# Reading an antibody interface with 8-oxo-dGTP diphosphatase

A glutamate sits among the hydrophobic residues of a helical stretch in 8-oxo-dGTP diphosphatase from *Fannyhessea vaginae*. That stretch, a neighbouring strand and a tyrosine-bearing loop form the site for an antibody Fv. All structures and binding effects here come from computation rather than experiment.

Target: MKTIHVAAAVIEHDEKVLAAKRLQPVEDHYWEFPGGKIEEGETPEAALRREIKEELDIELGSIWPLDCIEYDVDDIHIVLHAFGCHFPCGATITLVAHSEYTWLEYGDLLTLDWLVPDKQLATSVGLAWGELFYTSHGC

Starting design: VH: QVQLVQSGAEVKKPGASVKVSCKAFGYTFIDHFIHWVRQAPGQGLEWVGWIGPYSSFANYAQKFQGRVTMTRDTSISTAYMELSRLRSDDTAVYYCARVDSSKRGVDIWGQGTMVTVSS VL: DIQMTQSPSSVSASVGDRVTIACRASESISNRLNWYQQRPGKAPQLLIYAASKLESGVPSRFSGSGSGTDFTLTINSLQPEDFATYYCQQLLEPRLTFGGGTKLEIK

A model of the two together, with the target as the first chain:
């Protein structure tokens, strides 16, 4: 069974998290946390920063490990390295690889048609919401 | 009442391993991360790592990578921290801790476990 | 990673004095900073959160201020029970990063 490593960003802004819908035909009906494949010789952190810059034109600041989700689809073993981060102050999203995006409140996390591993990540985010995201004033 | 109760003090020789337990009471165990923080005698607080709410995923401070393993047994609401290849500078009180969601600060500390590493 | 620098490392003061303790973050953390008090032989206790908000039961002689990278804890009219070690801690991310501590000793 072939193993594919992917990095995904759980980007927080005003107590909401970013979800995006990919342009590619097979995935144009499903939502994901933005990210992509980790290339050979690349750390998960470096892959995340590269993918988010490419897909959203955002320079992420501090990122922290959040979860690692393993999932089999067909003959492929997927390892999703999930990171939490904050949306940079003053940043603007430019979609390159996605048709649309939305900011989800806690109560809406499971309302989207997620890709399977991303639904598991959304569940983890919901179960640990308060621990993952600061609710004090800021920015 | 919400509390974290840790296993008792340990005395170990250099090169040995230690496993500290932390049992949770009075809250839903799988809703919170468990953090581990240590404090050498006369020294400050040093974060060791954390384990996720219901998966075996853990995140460790770089200083402890390769020597620490954090696990949990949700059936008995207990978290564990194991530190291997002990050195004399690992002598410290080891705390488990829970973070308050609204304040992002530790609201519940275990009582601490003294680990003494001496030859 | 975010680093927290705390100063001074220790201070001697008398009951009734005003004491100020500083904490600096290596990058802006907005108001996402907590202060803890640790008495000898005890686990730390949350004192101030969100840079300036007092935890329930904390006397009004304690105050916190600052935003961005520079923060202060002030104790007005020091009391005997205030002789302890004080730590700041960042909340920009879930990994717990503490300052080095400030030991407040009776003169």
């Amino acid at each position: 069974m072939k193993t594919i490593h992917v990095a995904a960003a759980v980007i927080e802004h005003d107590e909401k998290v970013l979800a995006a819908k990919r342009l590619q035909p097979v995935e144009d009906h499903y939502w994901e946390f933005p990210g992509g494949k980790i290339e050979e010789g690349e750390t998960p952190e470096a892959a995340l920063r590269r993918e988010i810059k490419e897909e959203l034109d955002i320079e992420l600041g501090s990122i922290w490990p959040l979860d690692c989700i393993e999932y089999d689809v067909d003959d492929i073993h997927i390892v999703l390295h999930a990171f939490g981060c904050h949306f940079p102050c003053g940043a603007t999203i430019t979609l390159v690889a996605h048709s649309e995006y939305t900011w989800l409140e806690y109560g809406d996390l499971l309302t989207l048609d997620w890709l399977v591993p991303d639904k598991q990540l959304a569940t983890s985010v919901g179960l640990a919401w308060g621990e993952l995201f600061y609710t004090s004033h800021g920015c | 009442q919400v509390q974290l109760v840790q296993s008792g003090a340990e005395v170990k020789k250099p090169g040995a391993s230690v496993k500290v337990s932390c049992k949770a009471f009075g809250y839903t165990f799988i809703d919170h991360f468990i953090h581990w923080v240590r404090q050498a005698p006369g020294q400050g607080l040093e974060w060791v790592g954390w384990i996720g709410p219901y998966s075996s995923f853990a995140n460790y401070a770089q200083k402890f990578q390769g020597r620490v393993t954090m696990t949990r047994d949700t059936s008995i609401s207990t978290a564990y921290m194991e530190l291997s290849r002990l050195r004399s500078d690992d002598t410290a009180v080891y705390y488990c801790a829970r973070v308050d969601s609204s304040k992002r600060g530790v609201d519940i500390w275990g009582q601490g476990t003294m680990v003494t590493v001496s030859s | 990673d975010i680093q927290m620098t705390q100063s001074p490392s220790s201070v001697s003061a008398s009951v009734g004095d005003r004491v100020t303790i500083a904490c600096r973050a290596s990058e802006s953390i907005s108001n996402r900073l907590n202060w803890y008090q640790q008495r000898p032989g005890k686990a730390p206790q949350l004192l101030i959160y969100a840079a300036s908000k007092l935890e329930s039961g904390v006397p009004s002689r304690f105050s916190g201020s600052g935003s961005g990278t520079d923060f202060t804890l002030t104790i007005n009219s020091l009391q005997p029970e205030d002789f302890a070690t004080y730590y700041c801690q960042q909340l920009l991310e879930p990994r717990l990063t503490f300052g080095g501590g400030t030991k407040l000793e009776i003169k």

H: and L: mark the antibody's heavy and light chains, and target residues have no prefix. Numbering is sequential along each chain.

Initially, H:Phe33 rests against Ala128, Glu131 and Leu132, while H:Trp50 and H:Phe57 cover the strand around Pro65. The light chain meets Trp64, His86 and Tyr134. Each variant is built from the baseline, the best design so far.

## 1. H:D31F, H:H32Y, H:F57L and L:P94G

What follows from adding aromatic bulk to CDR-H1, trimming CDR-H2 and making CDR-L3 more flexible?

Prediction: The variant scores far below the baseline. Beforehand, H:Asp31 grazes Leu127 and Glu131, H:His32 contacts Glu131, H:Phe57 spans Pro65 to Cys68, and L:Pro94 meets Trp64. Strand packing may suffer, but no reliable pose emerges and no single change can be blamed.

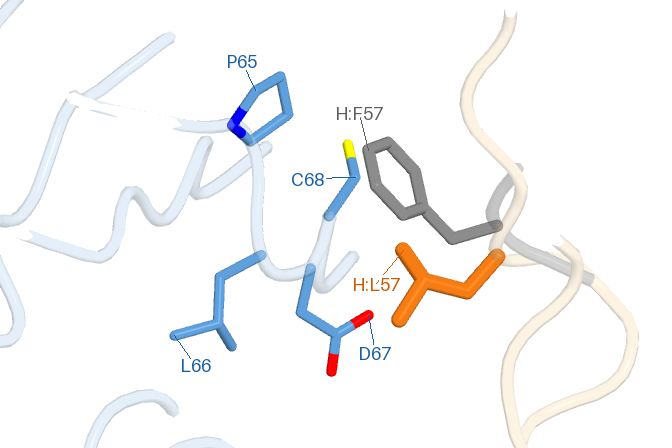
H:F57L overlaid on the baseline pose near Pro65 to Cys68, with the old side chain gray, the new one orange and target residues blue. Dashes in these pictures mark polar contacts in a single prediction; some don't hold up in repeat predictions, and the text doesn't count them.

## 2. L:L92I

Does it matter where this CDR-L3 side chain branches?

Prediction: Predicted affinity is much lower. L:Leu92 lies against His86 and forms a backbone hydrogen bond with it. Isoleucine branches nearer the backbone and might disturb that fit, though the complex is too uncertain to tell.

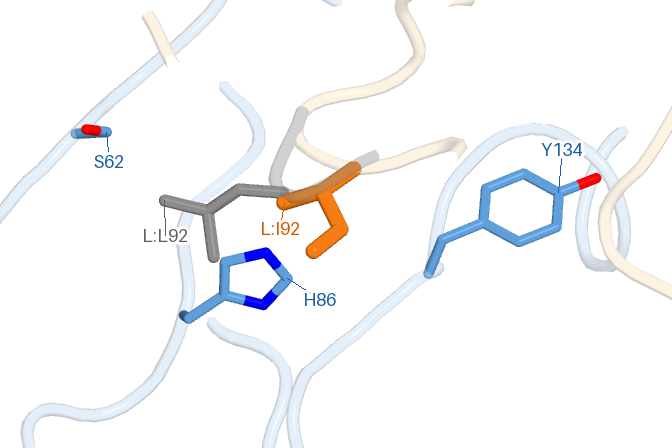
L:L92I with Ser62, His86 and Tyr134.

## 3. H:F33A, H:Y54V, H:F57L and H:V99L

What if three aromatic residues become aliphatic while a CDR-H3 valine grows?

Prediction: The combination is predicted to diminish binding sharply. The original rings cover Ala128, Glu131 and Leu132 (H:Phe33), Leu127 (H:Tyr54) and the strand (H:Phe57), while H:Val99 skims Glu131. Losing broad aromatic surfaces is a plausible cause, but the variant cannot be placed with confidence.

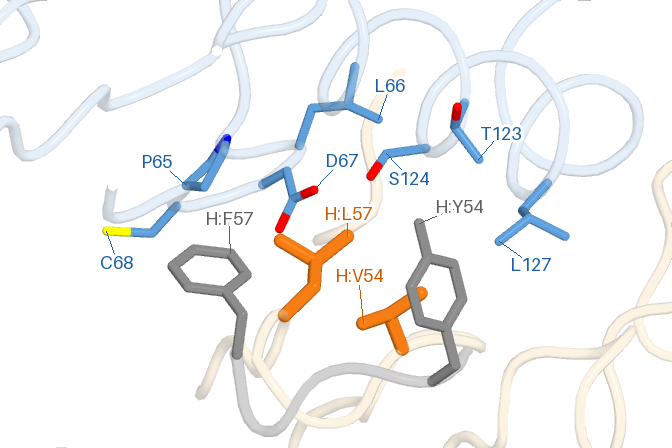
H:F57L and H:Y54V with Pro65 to Cys68, Thr123, Ser124 and Leu127.

## 4. L:L91I and L:L92H

How do isoleucine and histidine compare with adjacent leucines in CDR-L3?

Prediction: The pair scores above the baseline and is carried forward. L:Ile91 still contacts Tyr134, and L:His92 retains the packing and backbone hydrogen bond with His86. L:Arg32 now reaches His86 too, while H:Phe33 loses its backbone bond to Glu131. A flat, polar ring may suit His86, although neither change is tested alone.

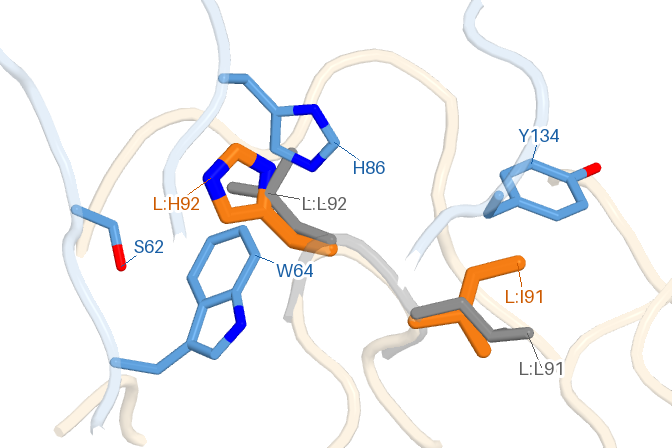
L:L92H and L:L91I with Ser62, Trp64, His86 and Tyr134.

## 5. H:V99A, H:S102R, L:A50D and L:R95Y

What comes of rearranging size and charge across CDR-H3, CDR-L2 and CDR-L3?

Prediction: By the score, the result is far inferior. In the baseline, H:Val99 brushes Glu131, H:Ser102 and L:Ala50 brush Tyr134, and L:Arg95 leans on Trp64. New charges near Tyr134 could be unwelcome, but without a dependable pose the cause stays open.

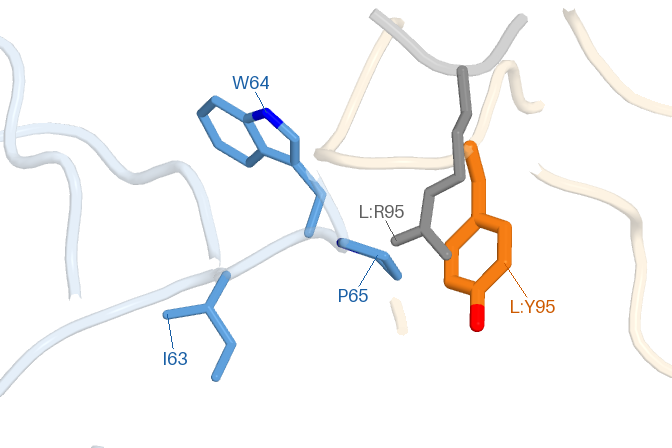
L:R95Y overlaid on the baseline pose near Ile63, Trp64 and Pro65.

## 6. H:R104I and L:R95F

What happens when arginines in CDR-H3 and CDR-L3 turn hydrophobic?

Prediction: Computed affinity is far lower, and no trustworthy complex results. H:Arg104 forms a salt bridge with Glu131 and contacts Tyr134, while L:Arg95 meets Trp64. Isoleucine cannot pair with a carboxylate, which may contribute, though the phenylalanine could also be responsible.

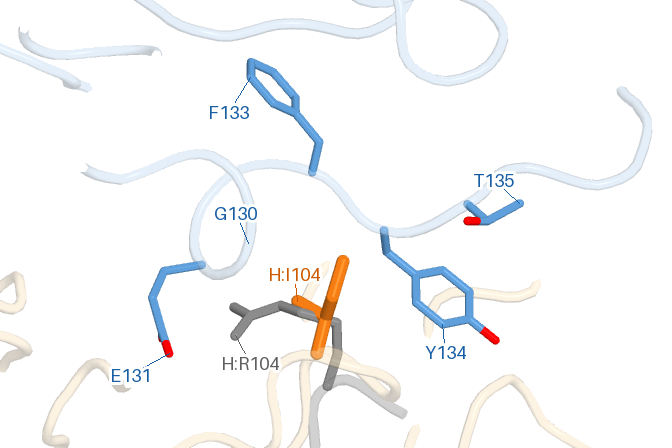
H:R104I overlaid on the baseline pose near Gly130, Glu131 and Phe133 to Thr135.

## 7. H:H35R

How does arginine fare at the end of CDR-H1?

Prediction: It scores well below the baseline, a large loss. H:His35 only just reaches Glu131, and the variant has no reliable pose. Although its charge complements glutamate, arginine may be too long for this position.

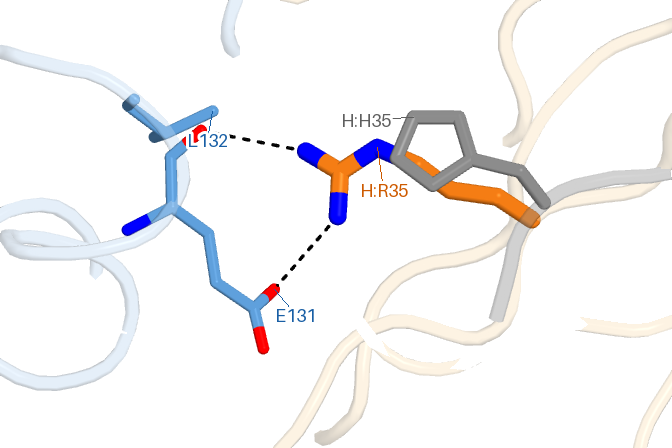
H:H35R with Glu131 and Leu132.

## 8. H:H35K and H:S101H

What about lysine there, together with histidine in CDR-H3?

Prediction: These changes are predicted to diminish binding greatly. They replace H:His35 beside Glu131 and H:Ser101 against Gly130, leaving the placement uncertain. A long cation may again fit poorly at H:35, or the new histidine may crowd the helix.

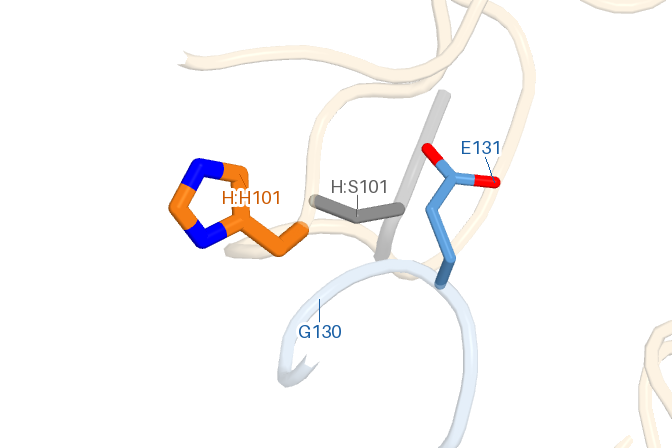
H:S101H with Gly130 and Glu131.

## 9. H:G52N

What does a small amide do in place of this CDR-H2 glycine?

Prediction: Predicted affinity is much higher, and the change joins the baseline. Glycine has no consistent target contact, whereas H:Asn52 lightly touches Ser124 and Ala128. Elsewhere, L:Glu27 gains a hydrogen bond to Ser62. Asparagine may fill a gap or steady the loop, but these modest contacts hardly explain so large a gain.

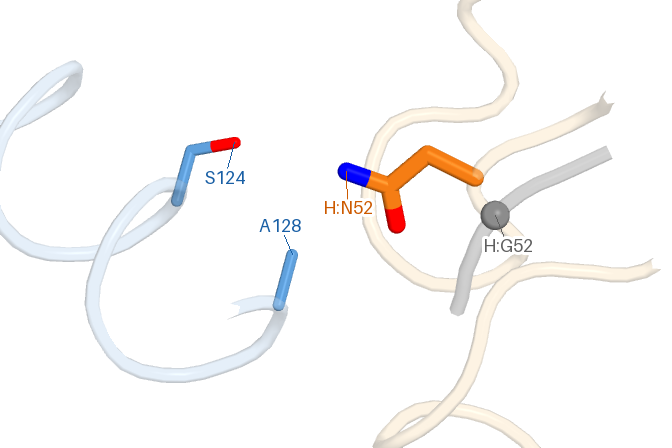
H:G52N with Ser124 and Ala128.

## 10. H:S56G, L:S28R, L:I91L and L:P94G

How do glycines in CDR-H2 and CDR-L3 combine with a CDR-L1 arginine and a return to L:Leu91?

Prediction: The variant is far superior by the score, and all four changes are kept. H:Gly56, like the serine before it, makes no lasting contact, while L:Arg28 newly grazes Thr135. Position L:91 moves from Tyr134 to Glu131. Where proline rested on Trp64, L:Gly94 only skims Trp64 and Glu131.

The antibody repositions, gaining hydrogen bonds from H:Asn52 to Ser124, H:Ser55 to Asp67 and H:Asn59 to the Pro65 backbone. H:Phe33 gives up packing against Glu131 and Leu132, and L:Glu27 loses its Ser62 bond. Flexibility may permit this fit, but L:P94G also appears in the low-scoring variant 1, and no change earns individual credit.

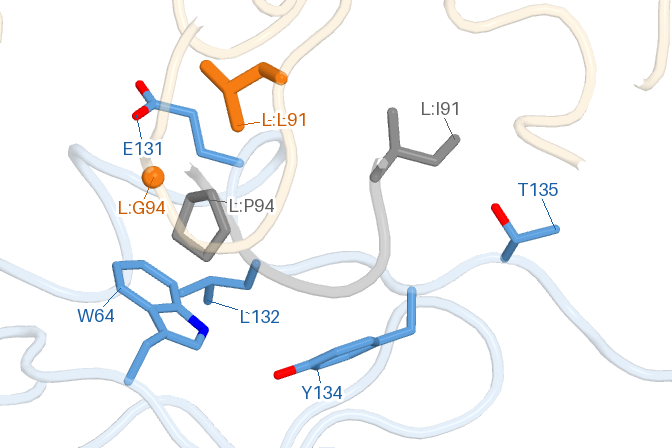
L:P94G and L:I91L with Trp64, Glu131, Leu132, Tyr134 and Thr135.

## 11. H:W50Y and H:S101V

What results from a smaller ring in CDR-H2 and a nonpolar branch in CDR-H3?

Prediction: Modelled affinity is much lower. H:Trp50 presses against Leu66, whereas tyrosine merely brushes Pro65, Leu66 and Leu132. H:Val101 keeps serine's contact with Glu131 but lacks its Ala128 packing and its hydrogen bond to the Leu127 backbone.

H:Asn59 also loses its Pro65 bond, and L:Glu93 releases Tyr134. New contacts from H:Phe33 and H:His35 to Glu131, and from H:Tyr54 to Ser124, apparently do not compensate.

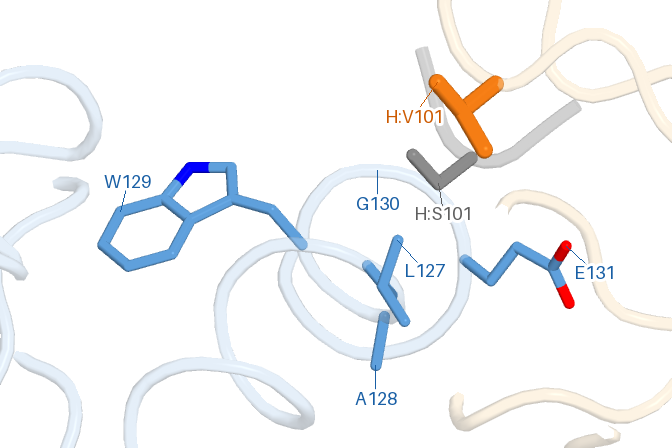
H:S101V with Leu127 to Glu131.

## 12. H:V99L

How does this CDR-H3 change from variant 3 behave alone?

Prediction: It is inferior by the score. Leucine settles against Glu131, which valine only grazes. H:Ser101 gains a bond to the Gly130 backbone and L:Ile29 reaches Thr135, but H:Ser101 stops packing against Ala128 and Glu131, and L:Glu93 loses its Tyr134 bond. The extra bulk seems to displace useful neighbours.

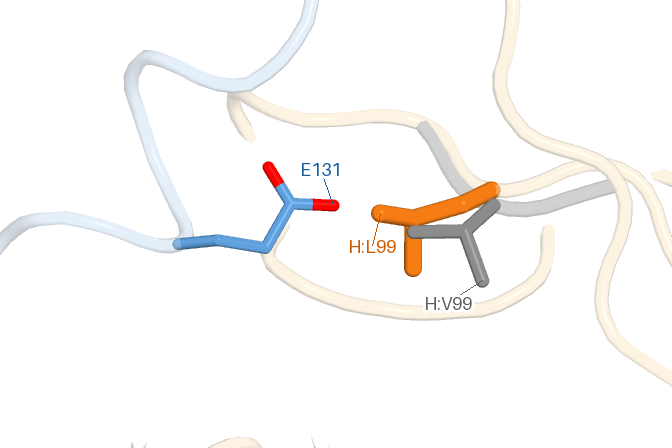
H:V99L with Glu131.

## 13. H:I30V

What is the effect of removing one carbon in CDR-H1?

Prediction: Predicted affinity is essentially unchanged, and the baseline keeps isoleucine. Either residue makes only glancing contact with Leu127, so the extra carbon probably contributes little.

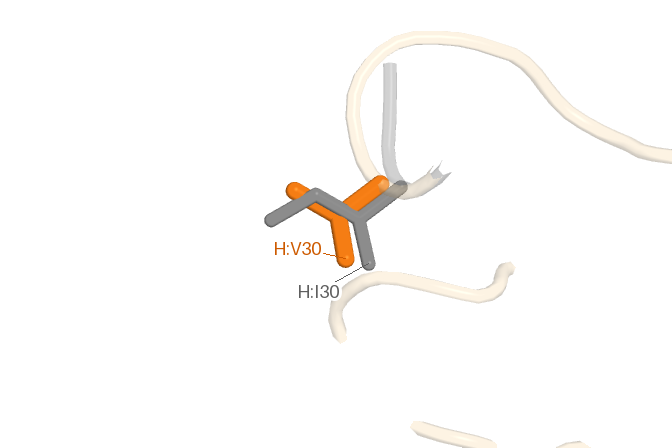
H:I30V, with no target residue near enough to draw.

## 14. L:S30F

How does an aromatic ring compare with serine in CDR-L1?

Prediction: The variant scores below the baseline. Serine skims Thr135, and phenylalanine adds only a faint touch on Ser136, while H:Ser101 loses its packing against Ala128 and Glu131. The ring may remain largely exposed, but local contacts do not explain the heavy-chain loss.

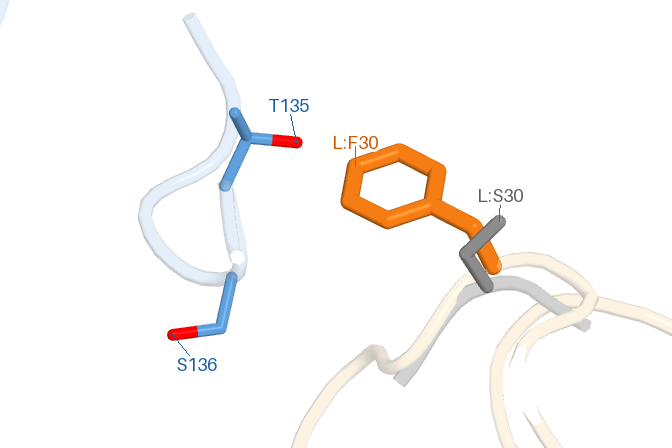
L:S30F with Thr135 and Ser136.

## The resulting design

Variant 10 is the overall best, scoring far above the start with a confidently modelled interface. It differs from the start by H:G52N, H:S56G, L:S28R, L:L92H and L:P94G.

Final design: VH: QVQLVQSGAEVKKPGASVKVSCKAFGYTFIDHFIHWVRQAPGQGLEWVGWINPYSGFANYAQKFQGRVTMTRDTSISTAYMELSRLRSDDTAVYYCARVDSSKRGVDIWGQGTMVTVSS VL: DIQMTQSPSSVSASVGDRVTIACRASERISNRLNWYQQRPGKAPQLLIYAASKLESGVPSRFSGSGSGTDFTLTINSLQPEDFATYYCQQLHEGRLTFGGGTKLEIK

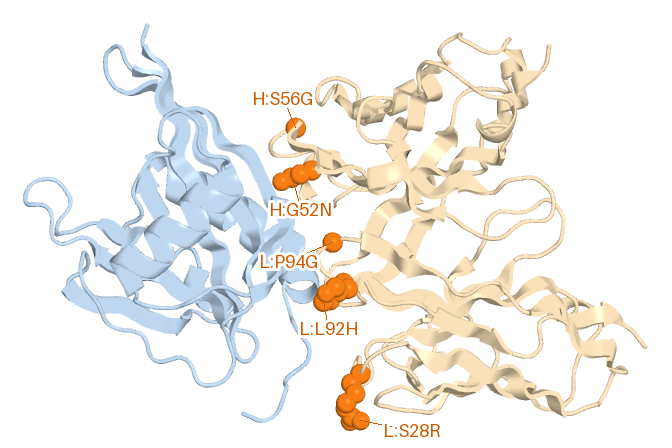
The final complex, with the target pale blue, the binder pale orange and side chains that differ from the start as orange spheres.

## What this target wants

The predictions favor broad aromatic side chains over the strand and helix: H:Trp50 on Leu66, H:Phe57 along Pro65 to Cys68, H:Tyr54 on Gln120, Thr123 and Leu127, and H:Phe33 on Ala128. Between them, they favor small polar residues for hydrogen bonding, namely H:Asn52, H:Ser55, H:Asn59 and H:Ser101. Only H:Asn52 shows a gain as an isolated change.

Around the helix end and loop, the preferred model uses long charged residues. H:Arg104 bonds to the Gly130 backbone, L:Arg32 pairs with Glu15, and L:Glu93 bonds to Ser62 and Tyr134. Aliphatic L:Leu91 lies against Glu131, and the ring-bearing L:His92 against Tyr134.

The predictions disfavor arginine at H:35, isoleucine at L:92, and added hydrophobic bulk at H:99 or L:30. Combinations that shrink the central aromatics or replace interface arginines also score poorly, though they leave the individual causes unresolved.